Mutating an antibody Fv against a phage tail assembly chaperone

The target is a phage tail assembly chaperone from Priestia megaterium: MAKAKKSNALEALLNANPDVREQVYIKRFDAEFTITGLDQDAFESAQEEASFDGKLNQKELNNILIARSCVDPDFSDSDLIEKYGARDAGDCVNKALKFGEIATLTEKIVELSGLDTSLDKAKN

The starting Fv, with heavy and light chains each numbered sequentially: VH: QVQLVQSGAEVKKPGASVKVSCKASGYRFGMEVAHWVRQAPGQGLEWMGYILILYRLPKYAQNFQDRVTMTRDTSISTAYMELSRLRSDDTAVYYCAREGWDDDDTYQFYWGQGTTVTVSS VL: DIVMSQSPSSLSASVGDRVTITCKSSQSINSSSEDNHEFAWYQQKPGKSPKLLIYWISNRASGVPDRFSGSGSGTDFTLTISSLQPEDFATYYCQQDYSGYTFGQGTKLEIK

Predicted complex (target, then binder):
């Protein structure tokens, strides 16, 4: 049996769970919301969907990211959509959650997804 | 109480760069947009761009896009605007403004005190 | 870019007067989102930074007196001060963020 003495980074990467989840407590519901990280493609798709005439709507972006990241509850659930009279999952987030709850979830999603790191300067 | 405190006045030569800071206090960050707006002497307001604080995602006005960089450091609640290749017509007061919503869904839009940048030979 | 044209560029008025300032956009300001009436008014006193007065066309910002009101749609927008007070002498700017971000050239309100 060879003695493994090297590459803590390699060992860490081999042991990493690529499908990271986190639970976020939301006081008003006395419940844990379960979120997962989003990759770059999911973020770029959300950014495009939240854009109208070249202008990004940050409020809509936050709602879409929550809708895509939150695995419990599932904001595309037909009972939730009907209860809140929502057009889609992002609209359901907007109608079901208060601003502070959306802010908390969005902050955790950005952290879990690694989106709070440096990005290249965006051009219009 | 929200406060936005900007760095002090600067005098620069043409061709140089300036970096203006904007430190926020008394406010919860997470959904903030930090805008930069300038005002030349005797002139109106000119939007330069914004940065989405949480995402570190900037968007620049077209006429500044090749000269401006907007960044932030969330650990000290500070936004930055750097303008390069300065010209005499960049002489202006540079304002930061922070746009966001509070916990009561009330729209908030606060301005810093302004930073005078003078570009002269 | 959407151009915002304010009228008048300046005016003189007395305390107690009703004042109307208009802003015309080069394109219709409509949003597909119910939350995005992308038009605001700002007040700026000499030597001071601007202050938000009205957002979403007609919503008064926190602490703004009832004498300030905003209205409009499409390309035509109006700020009204129903009874002018001494502290209202300032420059007023309209601003759109429907497509890009642009300000009107300002309207200077002076004491008569």
């Amino acid at each position: 049996m060879a003695k493994a003495k090297k590459s803590n980074a390699l060992e860490a990467l081999l042991n990493a769970n690529p499908d990271v989840r986190e639970q976020v407590y939301i006081k008003r519901f006395d419940a844990e919301f379960t979120i997962t990280g989003l990759d770059q493609d999911a973020f770029e798709s959300a950014q495009e969907e939240a854009s109208f005439d070249g202008k990004l709507n940050q409020k809509e972006l936050n709602n879409i990211l929550i809708a895509r990241s939150c695995v419990d509850p599932d904001f595309s659930d037909s009972d939730l959509i009907e209860k809140y009279g929502a057009r889609d999952a992002g609209d359901c987030v907007n109608k079901a959650l208060k601003f502070g709850e959306i802010a908390t979830l969005t902050e955790k999603i950005v952290e879990l997804s690694g989106l709070d790191t440096s990005l290249d300067k965006a051009k219009n | 109480q929200v406060q936005l405190v900007q760095s002090g006045a600067e005098v620069k030569k043409p061709g140089a760069s300036v970096k203006v800071s904007c430190k926020a206090s008394g406010y919860r960050f997470g959904m903030e947009v930090a805008h930069w707006v300038r005002q030349a002497p005797g002139q109106g307001l000119e939007w330069m761009g914004y940065i989405l604080i949480l995402y570190r995602l900037p968007k620049y006005a077209q006429n500044f896009q090749d000269r401006v960089t907007m960044t932030r450091d969330t650990s000290i609640s500070t936004a930055y605007m750097e303008l390069s290749r300065l010209r005499s017509d960049d002489t202006a007061v540079y304002y930061c403004a922070r746009e966001g919503w509070d916990d009561d869904d009330t729209y908030q839009f606060y301005w810093g005190q302004g930073t005078t940048v003078t570009v002269s030979s | 870019d959407i151009v915002m044209s304010q009228s008048p560029s300046s005016l003189s008025a007395s305390v107690g007067d009703r004042v109307t300032i208009t802003c015309k956009s080069s394109q219709s300001i409509n949003s597909s989102s119910e939350d995005n009436h992308e038009f605001a008014w700002y007040q700026q006193k000499p030597g001071k930074s601007p202050k938000l007065l009205i957002y979403w066309i007609s919503n008064r910002a926190s602490g703004v007196p009832d004498r300030f009101s905003g209205s409009g749609s499409g390309t035509d927008f109006t700020l009204t001060i129903s009874s002018l007070q001494p502290e209202d002498f300032a420059t007023y700017y309209c601003q759109q963020d429907y497509s890009g971000y642009t300000f009107g050239q300002g309207t200077k309100l002076e004491i008569k």

All structures and binding outcomes here are computed, and none has been measured.

Step 1. With heavy R28Q/L57S/W101F in place, predicted binding is weaker than for the starting design, which stays the template. In that design, heavy Arg28 hydrogen-bonds to target Thr104, heavy Trp101 rests against target Phe99, and heavy Leu57 grazes target Phe43, Gln47 and Leu56. The variant cannot be placed reliably on the target, so its contacts are unknown. Each replacement is smaller, which may cost reach and buried surface, but no single mutation can be blamed.

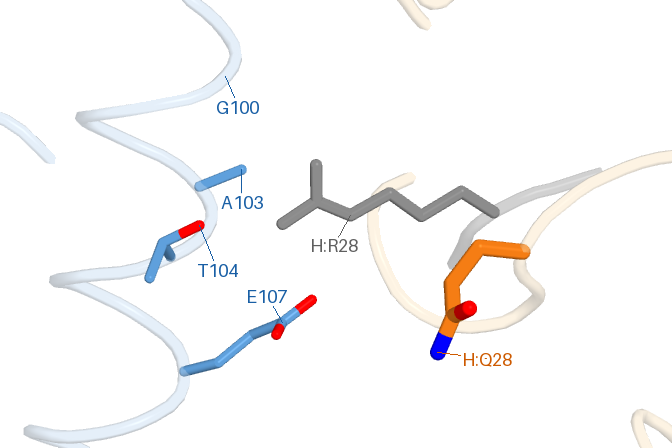
Heavy R28Q laid onto the template's pose, with the old side chain gray, the new one orange, and target Gly100, Ala103, Thr104 and Glu107 blue. Dashes in these pictures mark polar contacts in a single prediction; the text follows the consensus of the predictions, so the two can differ.

Step 2. If the binder takes on heavy V33S/Y55M, the complex is expected to form less readily, so the template stays. Heavy Val33 only brushes target Gln58, but heavy Tyr55 nestles among target Phe43, Leu61, Leu65 and Val110 and hydrogen-bonds to target Asn62. Tyrosine suits a greasy patch with a polar edge, and methionine has neither its ring nor its hydroxyl. That is the likelier cause, though the mutations come together and the variant has no dependable pose.

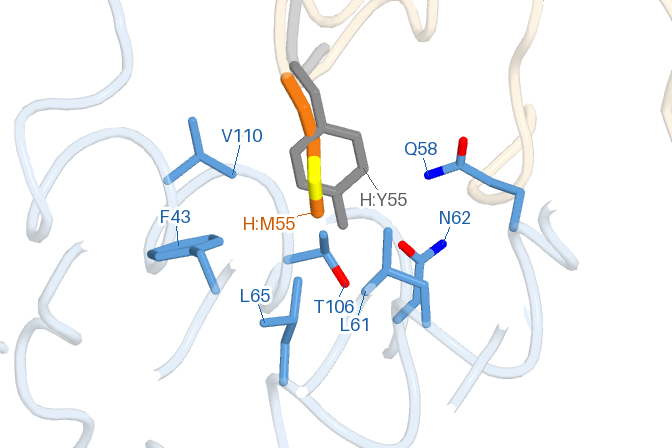
Heavy Y55M among target Phe43, Leu61, Asn62, Leu65 and Val110.

Step 3. According to the prediction, the variant with heavy R28Y/L54H and light S99Y binds worse than the template, and it is dropped. It replaces both heavy Arg28, the partner of target Thr104, and heavy Leu54, which lies against Thr106, Glu107 and Val110 on a target helix. Light Ser99 has no lasting contact to lose. The new rings may fit poorly, but the pose is too uncertain to say where.

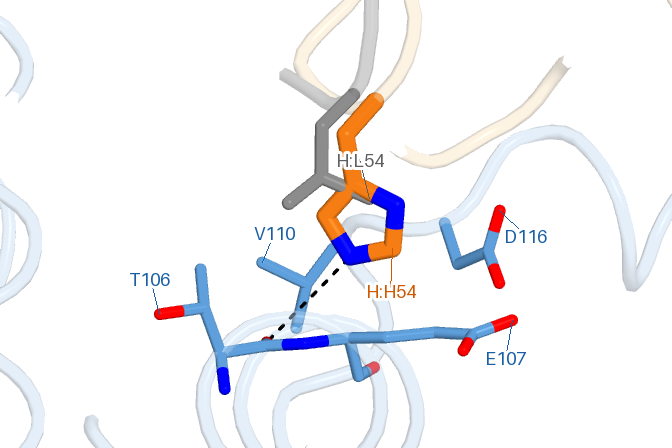
Heavy L54H with target Thr106, Glu107, Val110 and Asp116.

Step 4. Here's the takeaway for heavy L54Y: predicted binding deteriorates, and leucine stays. This time the position is tested alone. Leucine can cover target Val110 and the nonpolar parts of Thr106 and Glu107, whereas the tyrosine variant finds no convincing placement. A long, flat ring probably matches this helix face less well than a compact, branched side chain.

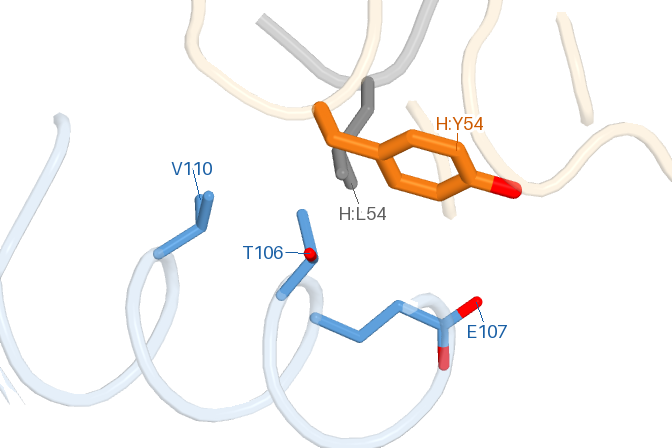
Heavy L54Y with target Thr106, Glu107 and Val110.

Step 5. Heavy M31Q with light S31Y strengthens modelled binding, and the pair enters the template. Heavy Met31 sits against target Asn62, Phe99 and Ala103. Glutamine keeps the Phe99 contact and hydrogen-bonds to target Asn62 and Thr106, as an amide of similar length is well equipped to do. Elsewhere, heavy Leu57 settles against target Gln47 and heavy Asp73 against target Lys121, while heavy Trp101 leaves target Phe99. Light position 31 makes no consistent contact before or after, so glutamine is the more plausible contributor, although it is not tested alone.

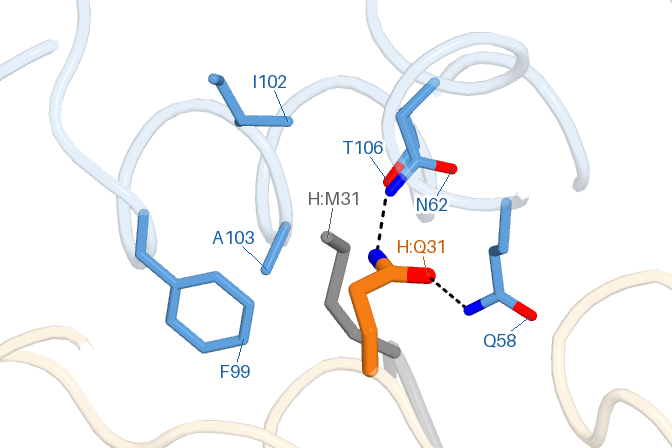
Heavy M31Q with target Asn62, Phe99, Ala103 and Thr106.

Step 6. With heavy E32R in place, computed binding is stronger than for the template, and the mutation is kept. The glutamate merely skims target Gln58, while the arginine lies against target Phe99. Heavy Gly30 also gains a backbone hydrogen bond to target Gln58. Arginine's flat, positive end pairs well with aromatic rings, which may explain the gain.

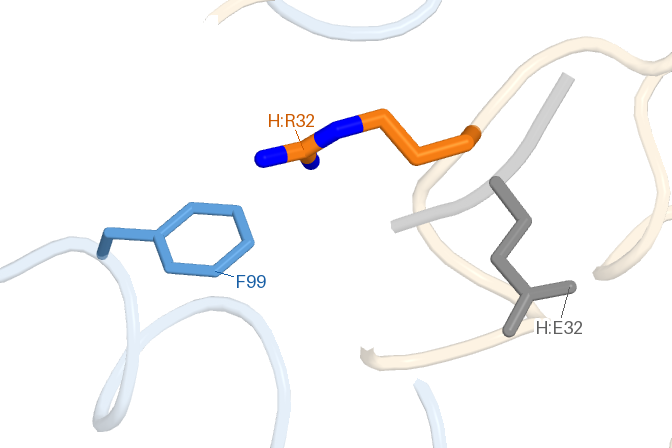
Heavy E32R beside target Phe99.

Step 7. If the binder undergoes heavy L54K, the complex is predicted to form far less readily, so the template is unchanged. Leucine's fit against target Thr106, Glu107 and Val110 gives way to an unresolved pose. Lysine looks tempting so near Glu107, but putting a charge into a snug contact probably costs more than a salt bridge could return.

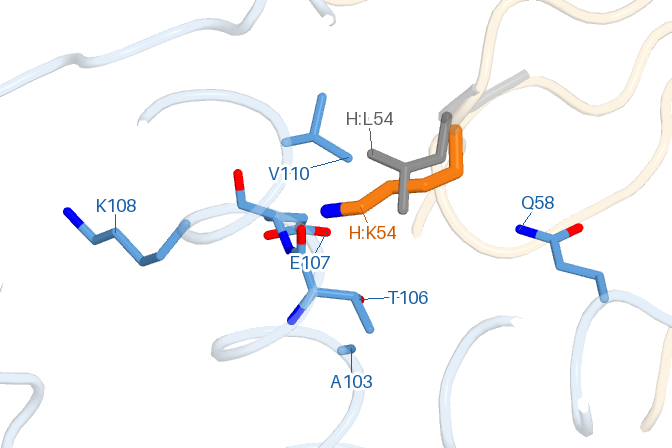
Heavy L54K laid onto the template's pose, near target Thr106, Glu107, Lys108 and Val110.

Step 8. According to the prediction, the light G100L variant binds better, and it becomes the template. The glycine has no stable contact, and the leucine only just reaches target Gly54 and Lys55. More happens around it: heavy Tyr50 hydrogen-bonds to the backbone of target Leu56, light Tyr98 meets target Phe52, and light Tyr101 meets target Lys55, although heavy Arg28 loses its bond to target Thr104. Replacing a flexible glycine may steady light CDR3 in a shape that suits this target loop.

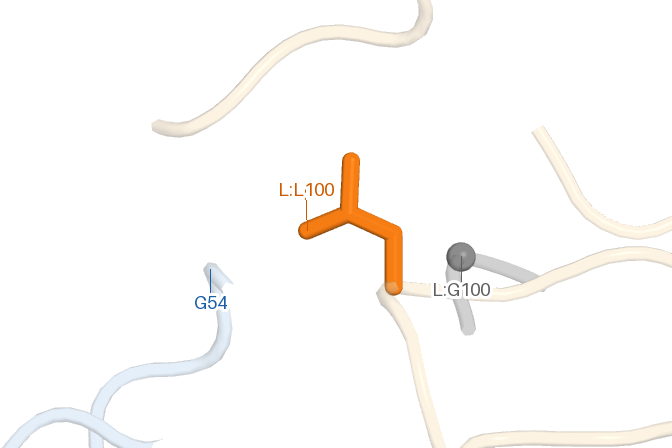
Light G100L beside target Gly54.

Step 9. Here's the takeaway for heavy L54K on the updated template: predicted binding again deteriorates sharply, and the mutation is discarded. Leucine still lies on target Thr106, Glu107 and Val110, and the lysine variant still has no trustworthy pose. The added grip on the target loop apparently cannot make up for disturbing this helix contact.

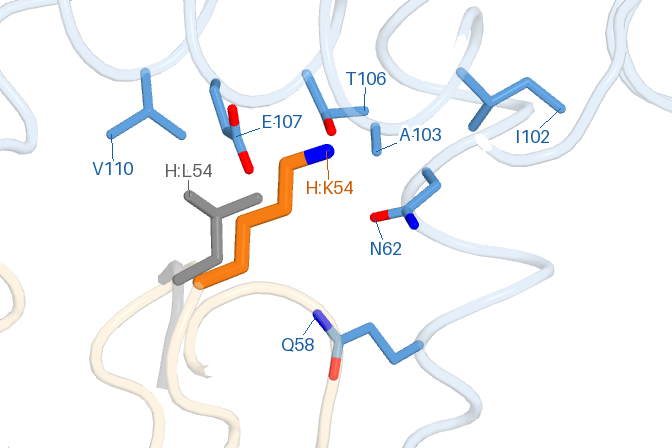
Heavy L54K laid onto the template's pose, near target Ala103, Thr106, Glu107 and Val110.

Step 10. Heavy L54V greatly weakens modelled binding and is not kept. Valine is hydrophobic too, yet no reliable arrangement replaces leucine's contact with target Thr106, Glu107 and Val110. It is shorter and branches nearer the backbone, so it may not reach the helix. Together with histidine, tyrosine and lysine, this suggests that the site needs leucine's shape as well as its nonpolar character.

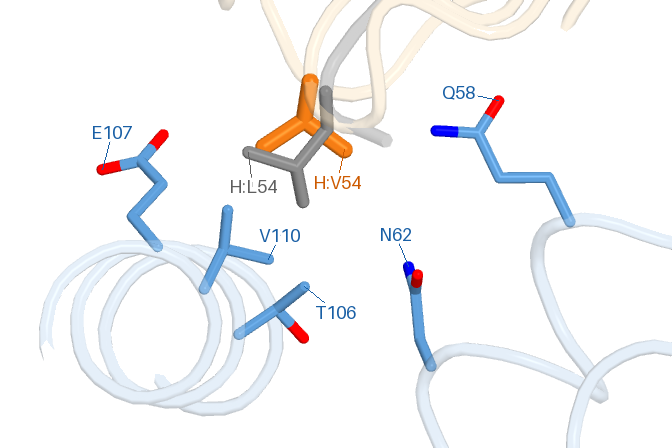
Heavy L54V with target Gln58, Asn62, Thr106, Glu107 and Val110.

Step 11. With heavy R28N and light S99V in place, expected binding is far weaker than for the template, and both are dropped. Heavy Arg28 by now stretches over target Phe99 and Ala103 and forms a salt bridge with target Glu107. The short, neutral asparagine manages only a hydrogen bond to Glu107. Light Val99 presses on target Asp53, which serine only grazes. Losing arginine's reach and charge is a likely cost, but a nonpolar group crowding a carboxylate could also hurt.

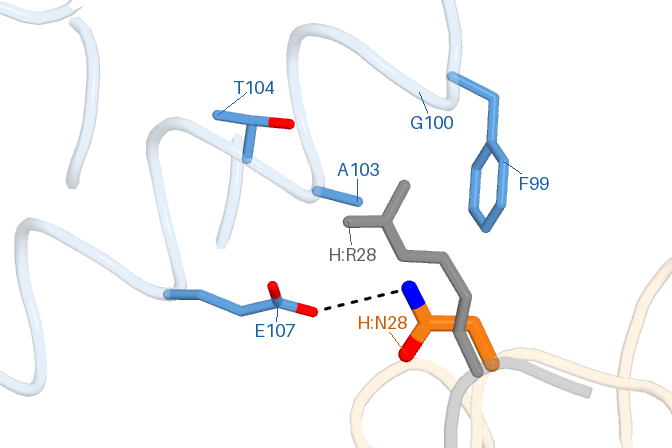
Heavy R28N with target Phe99, Ala103, Thr104 and Glu107.

Step 12. If the binder takes on light S99G, the complex is predicted to form about as readily, and the template keeps serine. A glancing contact with target Asp53 becomes one with target Lys55. Heavy Arg28 regains its hydrogen bond to target Thr104, while heavy Arg72 loses a salt bridge to target Asp120. These shifts may cancel, and the serine side chain seems to contribute little in this template.

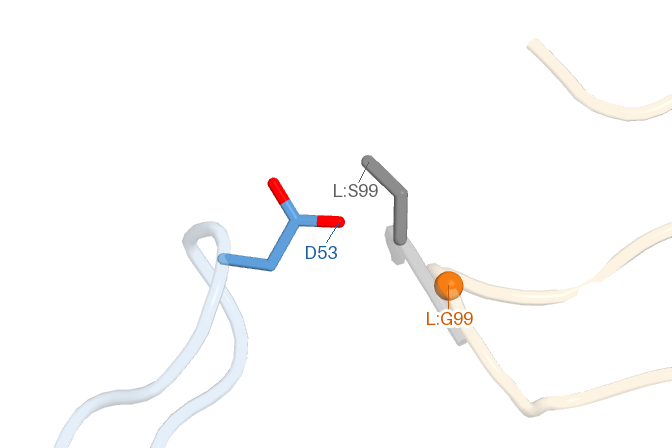
Light S99G beside target Asp53.

Step 13. According to the prediction, the variant with heavy G30L and light S33K/N59T binds better than the template and replaces it. Heavy Leu30 keeps the backbone hydrogen bond to target Gln58 and adds a contact with target Glu107. Light Lys33 forms a salt bridge with target Glu60, where serine has no steady partner. Light position 59 stays out of regular contact. Hydrogen bonds also appear from heavy Gln31 to target Glu107 and from light Asp35 to target Asn57. Added packing and charge pairing may both help, but their shares cannot be separated.

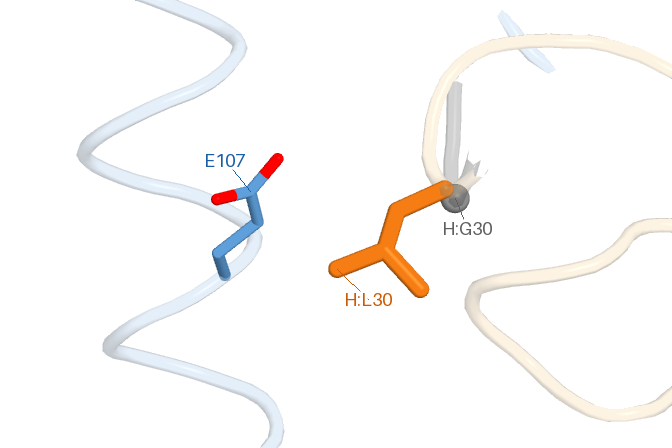
Heavy G30L beside target Glu107.

Step 14. Here's the takeaway for heavy Y50L with light D35R: computed binding deteriorates badly, and the template stands. Heavy Tyr50 hydrogen-bonds to the backbone of target Leu56, while light Asp35 bonds to target Asn57 and lies against target Lys59. Neither replacement holds a contact. Leucine has no hydroxyl to offer, and arginine may be repelled by Lys59. Heavy Leu57 also loses target Leu56, light Ser99 its hydrogen bond to target Asp53, and light Leu100 its contact with target Lys55, suggesting a looser hold along this loop.

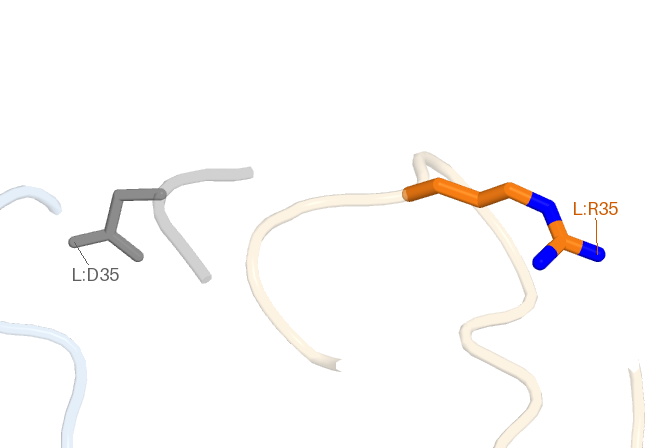
Light D35R, with the old binder laid onto the new pose and no target residue near enough to draw.

The best design comes from step 13 and carries heavy G30L/M31Q/E32R and light S31Y/S33K/N59T/G100L. It is predicted to bind far better than the start, with moderate confidence in the modelled interface.

Its sequence: VH: QVQLVQSGAEVKKPGASVKVSCKASGYRFLQRVAHWVRQAPGQGLEWMGYILILYRLPKYAQNFQDRVTMTRDTSISTAYMELSRLRSDDTAVYYCAREGWDDDDTYQFYWGQGTTVTVSS VL: DIVMSQSPSSLSASVGDRVTITCKSSQSINYSKEDNHEFAWYQQKPGKSPKLLIYWISTRASGVPDRFSGSGSGTDFTLTISSLQPEDFATYYCQQDYSLYTFGQGTKLEIK

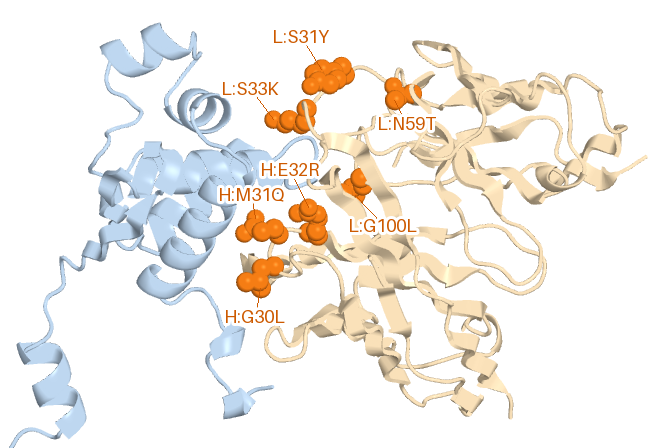
The whole final complex, with the target pale blue, the binder pale orange, and side chains that differ from the start as orange spheres.

On the target's helices, the predictions favor closely fitted nonpolar side chains with polar partners alongside. The clearest case is heavy Leu54 against target Thr106, Glu107 and Val110. Heavy Tyr55 covers the patch around target Phe43, Leu61 and Leu65 while bonding to Asn62. Around target Phe99 and Glu107, long polar side chains are preferred: arginine at heavy 28 and 32, and glutamine at heavy 31.

Along the target stretch from Phe52 to Glu60, they favor leucine over glycine at light 100, tyrosine at heavy 50, and complementary charges, with light Asp97 at target Lys55, light Asp35 near target Lys59, and light Lys33 at target Glu60.

Above all, the predictions argue against aromatic, positively charged or shorter replacements for heavy Leu54. They also disfavor shortening heavy Arg28, removing heavy Tyr50 or Tyr55, and reversing the charge of light Asp35, though those warnings rest on mutations made in combination.